# Designing a minibinder against an RNA 2',3'-cyclic phosphodiesterase

Target, from a Bacillota bacterium: MASLRAFVALELDPKLAPGVVAVQEQLARDGWQRVKWVEPYNLHFTLKFLGEVSVNDLDRIVGSIERGMRGFPQFRVELAGIGAFPSVSRPRVIWIGVGQGKEELCALAESVRKEFPPEKQPFRPHLTIGRVKDAQAIPALKTADLKLGRFTVEKVSLMQSTLTRSGPVYTRLHQFPLAGHGEVEGWEEKGLD

Starting binder, 63 residues: MDKQFVYEIFDLSDGVEELKEFLEDFVEENKNDPELMELLEEFMEDNGFKDIEDVLEYYKKLQ

Co-folded model of the target and the binder:
Amino acid sequence: MASLRAFVALELDPKLAPGVVAVQEQLARDGWQRVKWVEPYNLHFTLKFLGEVSVNDLDRIVGSIERGMRGFPQFRVELAGIGAFPSVSRPRVIWIGVGQGKEELCALAESVRKEFPPEKQPFRPHLTIGRVKDAQAIPALKTADLKLGRFTVEKVSLMQSTLTRSGPVYTRLHQFPLAGHGEVEGWEEKGLD
Amino acid sequence: MDKQFVYEIFDLSDGVEELKEFLEDFVEENKNDPELMELLEEFMEDNGFKDIEDVLEYYKKLQ
């Protein structure tokens, strides 16, 4: 039985990637040298991990995602803040957070998640930018009022993760557009960057 | 934090030995923190892993 590892993601708008790369490079200059940095084309918010799924279940999974997010309006998300899991003092994963649009992103994630078995923890949006390989070799993460701009959330993707010796390869299996009604392009407010 | 953290570590590891080191350190550091241990347990339940050895065996097959 063929299977694959799948997750539901909001892919980062490519226009924001250079700003994230600049943060990664600044952290590296500040002494974060033993970090596997996430490639710009792999940057995303994970809304739901599905784990290993049978290829035979993909149509059902697509239907569940469509149902969960049907009619969900487009909204803007701001990249803001920096943090680490499990903690800033013992970082294993470094991430950029969300400023404006956090409530809408959480609502979107919950709309998708409700079509699947319930999660024990609430959705907590974060954009992972690196994995720390040696916690003792890095300086303490210094928090700042980081802001990297905004983008419009227009779609969600079902992604396949394939592990390779050089890292994960993410392949888009399906895309799900958000509704543009209240955010009809012809009437959208100016200067929202 | 939620179980996404564990999935991210799994995906971003550079081989079974690096993943093993993380998992062993995580358990040792957090064995008395039920909330953090639950993250690893949920990850294992999602994927049908009974224990850490199952996780490592699965990872080896993907490499």
């Amino acid at each position: 039985m063929a299977s694959l590892r799948a997750f539901v993601a909001l892919e980062l708008d490519p226009k924001l990637a250079p700003g994230v790369v600049a943060v990664q490079e600044q952290l590296a200059r500040d002494g974060w040298q033993r970090v596997k940095w996430v490639e710009p084309y792999n940057l995303h918010f994970t809304l739901k991990f599905l784990g290993e799924v049978s290829v035979n279940d993909l149509d059902r999974i697509v239907g569940s995602i469509e149902r969960g997010m049907r009619g969900f309006p487009q909204f803007r998300v701001e990249l803001a803040g920096i943090g680490a899991f499990p903690s800033v003092s013992r970082p294993r994963v470094i991430w950029i957070g969300v400023g404006q649009g956090k409530e809408e992103l959480c609502a979107l994630a919950e709309s998708v998640r409700k079509e699947f078995p319930p999660e024990k923890q609430p959705f907590r949006p974060h954009l992972t930018i690196g994995r720390v390989k040696d916690a003792q070799a890095i300086p303490a993460l210094k928090t700042a009022d980081l802001k990297l701009g905004r983008f419009t959330v227009e779609k969600v993707s079902l992604m396949q993760s394939t592990l390779t010796r050089s890292g994960p390869v993410y392949t888009r299996l399906h895309q799900f557009p958000l509704a543009g009604h209240g955010e009809v392009e012809g009437w959208e407010e100016k200067g929202l960057d | 934090m939620d179980k996404q953290f564990v999935y991210e570590i799994f995906d971003l590891s550079d081989g079974v030995e690096e993943l093993k080191e993380f998992l062993e350190d995580f358990v040792e550091e957090n064995k008395n923190d039920p909330e953090l241990m639950e993250l690893l347990e949920e990850f294992m339940e999602d994927n049908g892993f009974k224990d850490i050895e199952d996780v490592l065996e699965y990872y080896k097959k993907l490499q």

The site combined nonpolar target residues, including Phe49, Phe85, Val93 and Leu163, with many basic ones, including Arg5, Lys36, Arg92, Arg131 and Lys133. The binder's first helix lay across it, flanked by contacts from the other three helices.

All structures and outcomes here are model predictions, and none was checked by experiment. Each round altered the parent sequence, meaning the best design up to that point.

## Round 1: D14M

Binder Asp14, in a loop, rested against target Lys36 and formed salt bridges with Lys36 and Lys133. With D14M, predicted affinity fell sharply, and no reliable pose emerged. Methionine has no charge to offer these lysines, which probably explains the loss.

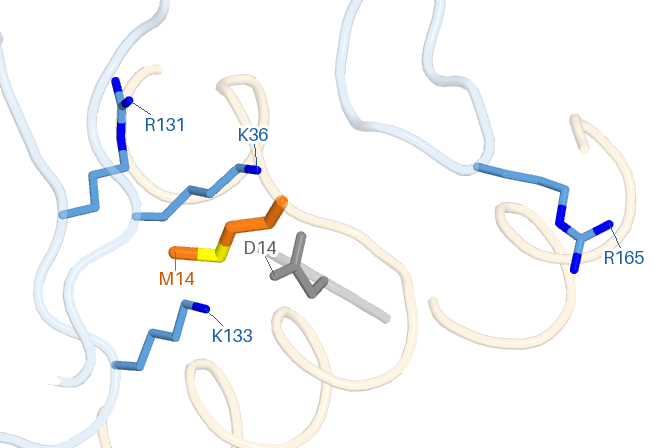
D14M near target Lys36, Arg131 and Lys133, with the old side chain gray, the new one orange and target residues blue. In every panel, a dashed line is a polar contact in that particular model; the discussion ignores those that don't recur across predictions.

## Round 2: Q4E and F5I

In helix 1, binder Gln4 touched target Thr46, Phe49 and His126, while binder Phe5 lay against target Phe85, Pro86, Arg92 and Val93. The pair was computed to be strongly unfavorable, leaving the binder's placement uncertain. Burying a charge or losing the aromatic ring could each be responsible.

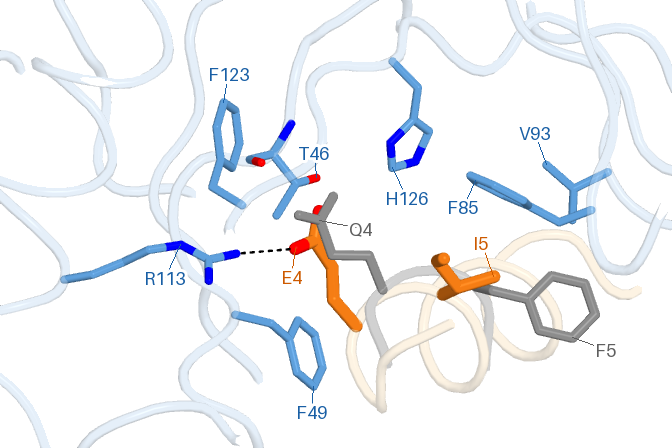
Q4E and F5I with target Thr46, Phe49, Phe85, Val93 and His126.

## Round 3: Y58E

Binder Tyr58, in helix 4, leaned on target Glu52 and hydrogen-bonded to it. Predicted affinity dropped steeply with Y58E, and the complex could not be modelled confidently. Glutamate likely repelled Glu52 while giving up the ring's packing.

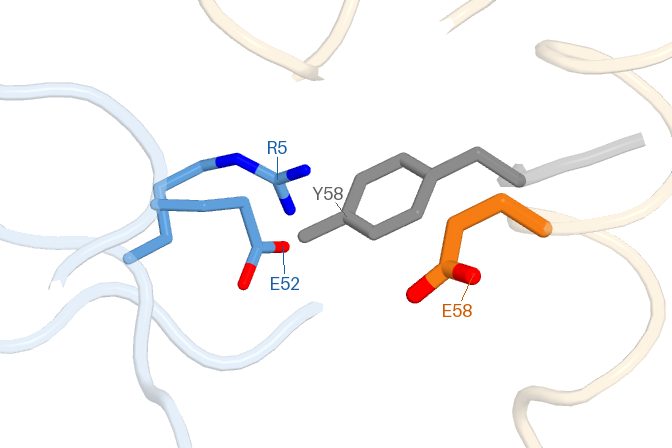
Y58E beside target Arg5 and Glu52.

## Round 4: E8I and D11E

Both positions lie in helix 1. Binder Glu8 hydrogen-bonded to target His126 and Thr128, and binder Asp11 paired with target Arg5 and touched Leu163. Together the changes were computed to be highly unfavorable, with no trustworthy pose. Isoleucine cannot make Glu8's hydrogen bonds, a plausible cause, though this round could not separate the two changes.

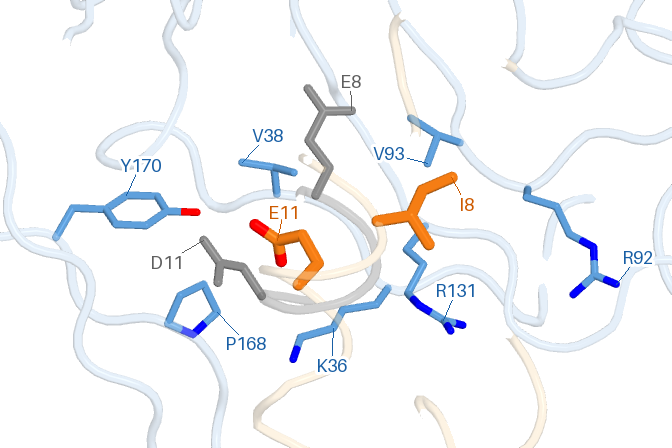
E8I and D11E overlaid on the parent's pose, with target Lys36, Val38, Val93, Arg131 and Tyr170.

## Round 5: Y7E and D25S

Binder Tyr7, in helix 1, rested on target Phe49, and binder Asp25, in helix 2, formed a salt bridge with target Arg92. Predicted affinity fell far below the parent's, and the pose became unreliable. The loss of aromatic packing, of the charge pair, or of both may have been the cause.

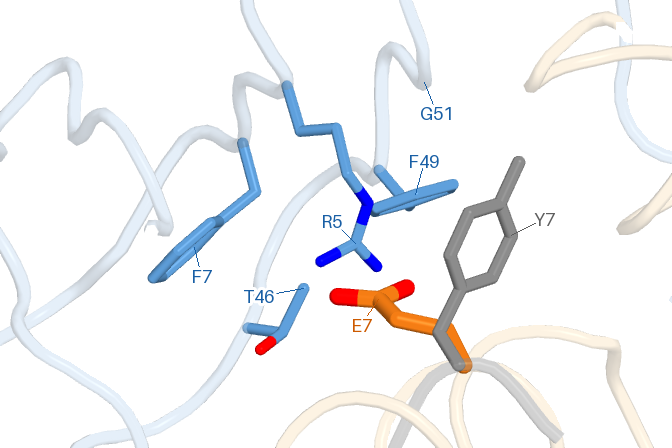
Y7E near target Thr46, Phe49 and Gly51.

## Round 6: D14R and E42R

Binder Asp14 bridged target Lys36 and Lys133, while binder Glu42, in helix 3, touched target Lys120. The double change was computed to be very unfavorable and gave no dependable pose. Both arginines presumably met repulsion from lysines. At position 14, this fit round 1, where the negative charge was also removed.

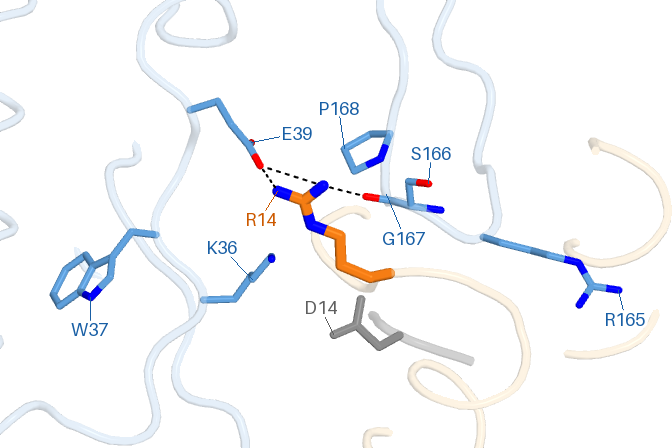
D14R near target Lys36, Glu39 and Arg165.

## Round 7: E8R

This change replaced only binder Glu8, the partner of target His126 and Thr128. Predicted affinity fell heavily, and the binder could not be placed with confidence. Neither arginine nor the earlier isoleucine has a side chain that accepts hydrogen bonds, suggesting that this spot needs an acceptor.

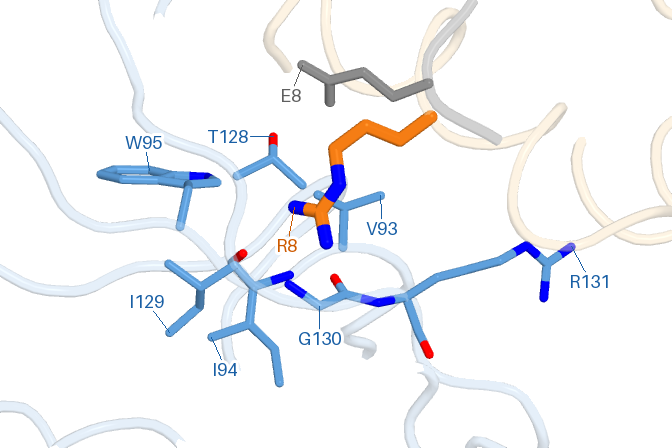
E8R overlaid on the parent's pose, with target Val93, Trp95, Thr128 and Arg131.

## Round 8: Q63N

The binder's C-terminal Gln63 only grazed target Arg165. Shortening it to asparagine was computed to be unfavorable. Asn63 grazed the same residue, and binder Asp11 lost contact with target Leu163, but these contacts offered no clear explanation.

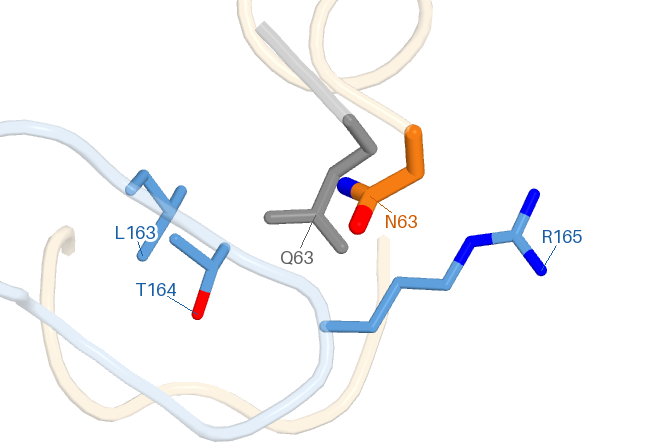
Q63N beside target Leu163, Thr164 and Arg165.

## Round 9: L62E

Binder Leu62, in helix 4, sat against target Leu163. With L62E, predicted affinity fell. Glu62 still touched Leu163, while binder Asp11 traded that residue for target Pro168. A carboxylate is probably a poorer partner than leucine for this nonpolar surface.

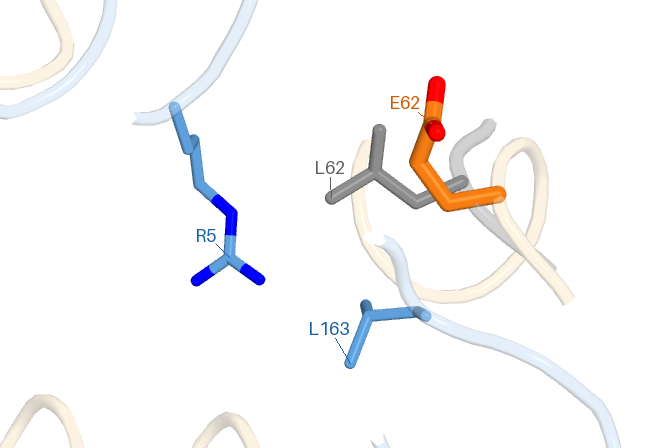
L62E with target Arg5 and Leu163.

## Round 10: Y58H

Here histidine replaced binder Tyr58, which had packed against and hydrogen-bonded to target Glu52. The change was computed to be unfavorable. His58 made no lasting contact with the target. With round 3, this suggested that tyrosine's reach and hydroxyl both help engage Glu52.

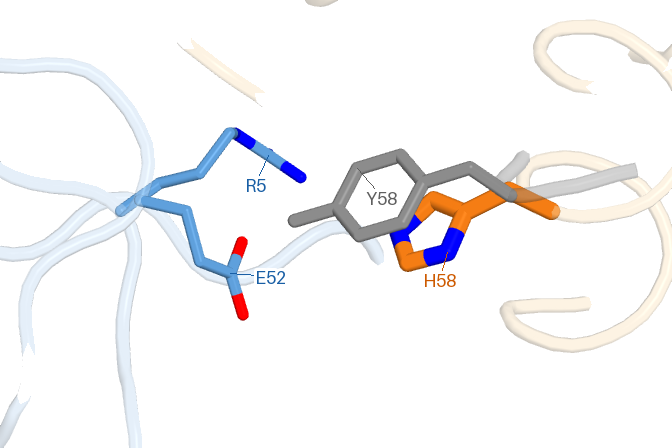
Y58H with target Arg5 and Glu52.

## Round 11: D11E and D51N

Binder Asp11 paired with target Arg5 and touched Leu163, whereas binder Asp51, in a loop, had no stable target contact. Predicted affinity rose sharply, and this variant became the parent sequence.

Glu11 kept the salt bridge and added a hydrogen bond to target Ser161, while Asn51 stayed off the interface. Elsewhere, binder Glu8 gained packing against target Phe49, and binder Glu42 hydrogen-bonded to target Gln121. Glutamate's extra methylene plausibly supplied useful reach, although a contribution from D51N cannot be excluded. The result also pointed to E8I as the likelier problem in round 4.

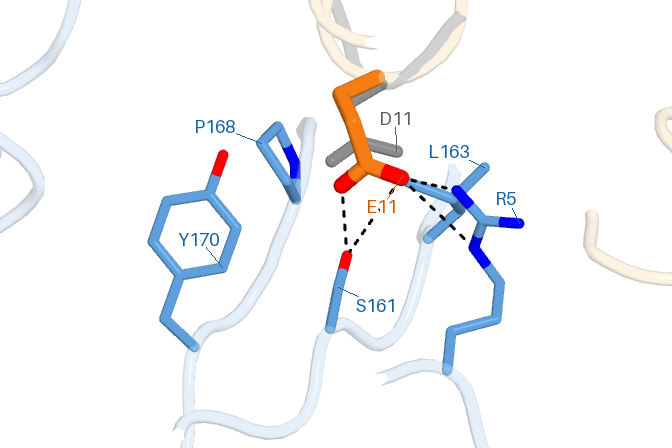
D11E with target Arg5, Ser161, Leu163 and Tyr170.

## Round 12: Y59K

Binder Tyr59, in helix 4, lay against target Leu163. Y59K was computed to be favorable and was carried forward in the parent sequence. Lys59 scarcely reached Leu163. Binder Leu12 gained packing against target Lys36, and binder Glu18 lost its salt bridge to target Arg131. The ring was evidently dispensable, but the contacts did not explain the gain.

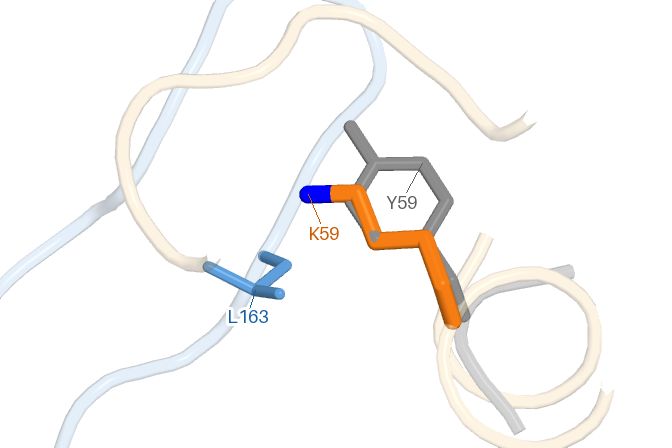
Y59K beside target Leu163.

## Round 13: F26L and P34K

Neither binder Phe26, in helix 2, nor binder Pro34, in helix 3, touched the target consistently. Predicted affinity fell steeply when both were changed. Leu26 brushed target Pro86, and Lys34 made no regular contact. The binder gained contacts with target Arg131, but its Gln4 lost a hydrogen bond to the backbone of target Thr46, and its Glu8 and Ile9 lost some packing. Either change may have disturbed the binder's fold and shifted helix 1.

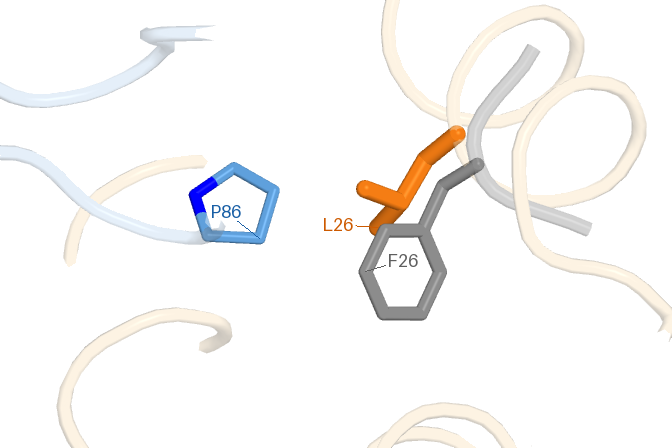
F26L near target Pro86.

## Round 14: E29A and Q63R

Binder Glu29, in helix 2, formed a salt bridge with target Arg90, and binder Gln63 lightly touched target Leu163, Thr164 and Arg165. The combination was computed to be strongly unfavorable. Ala29 lost the bridge, Arg63 pressed against the like-charged target Arg165, and binder Asp2 lost its pairing with target Arg113. Lost attraction and new repulsion may both have contributed.

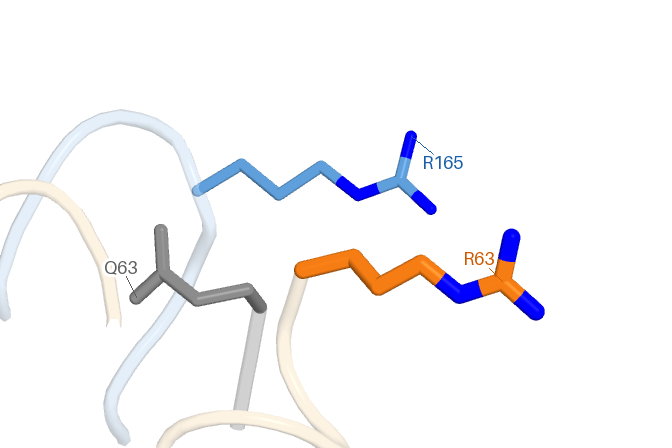
Q63R beside target Arg165, with the parent binder overlaid on the new pose.

## Round 15: E42Q

Binder Glu42 touched target Lys120 and hydrogen-bonded to Gln121, but also lay near the like-charged Glu119. With E42Q, predicted affinity was essentially unchanged, and the parent sequence was retained. Gln42 kept both contacts. Relief from Glu119 may have been offset by weaker attraction to Lys120.

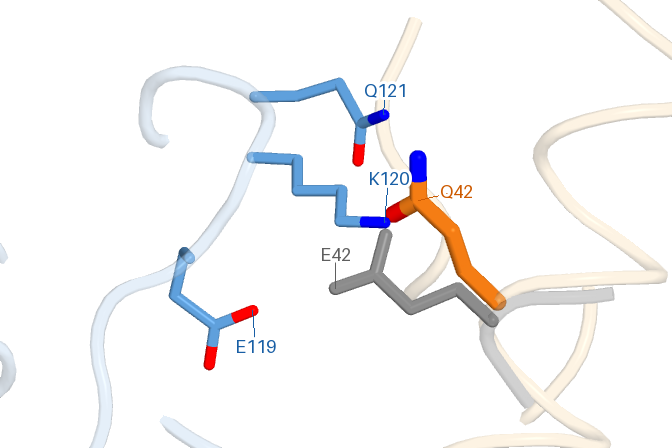
E42Q with target Glu119, Lys120 and Gln121.

## The resulting design

The best design came from round 12 and carried D11E, D51N and Y59K. Its interface was modelled with confidence, and its predicted affinity was far above that of the starting binder.

Final sequence: MDKQFVYEIFELSDGVEELKEFLEDFVEENKNDPELMELLEEFMEDNGFKNIEDVLEYKKKLQ

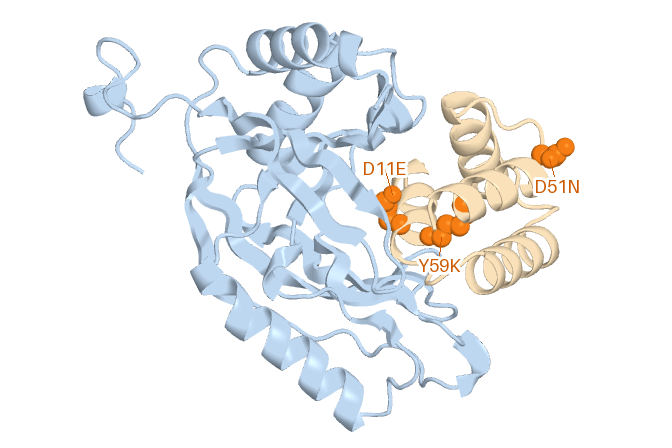
The final complex, with the target pale blue, the binder pale orange and side chains that differ from the start shown as orange spheres.

## What this target wants from a binder

The predictions favored an interface centered on helix 1, with glutamate at binder position 8 for target His126 and Thr128, and probably at position 11 for target Arg5 and Ser161. Binder Gln4, Phe5, Tyr7, Ile9, Phe10 and Leu12 supplied packing, although none was changed alone.

Beyond that helix, they favored an acid at binder position 14 facing target Lys36 and Lys133, tyrosine at 58 for target Glu52, and leucine at 62 against target Leu163. Position 59 did better with lysine, position 42 accepted glutamate or glutamine, and position 63 did best with glutamine.

The predictions argued against removing the carboxylates at binder positions 8 and 14, or putting one at 58 or 62. Less certainly, since the evidence came from paired changes, they discouraged losing binder Asp25 or Glu29, placing arginine beside the target's basic residues, and replacing binder Phe26 and Pro34, which may support the fold.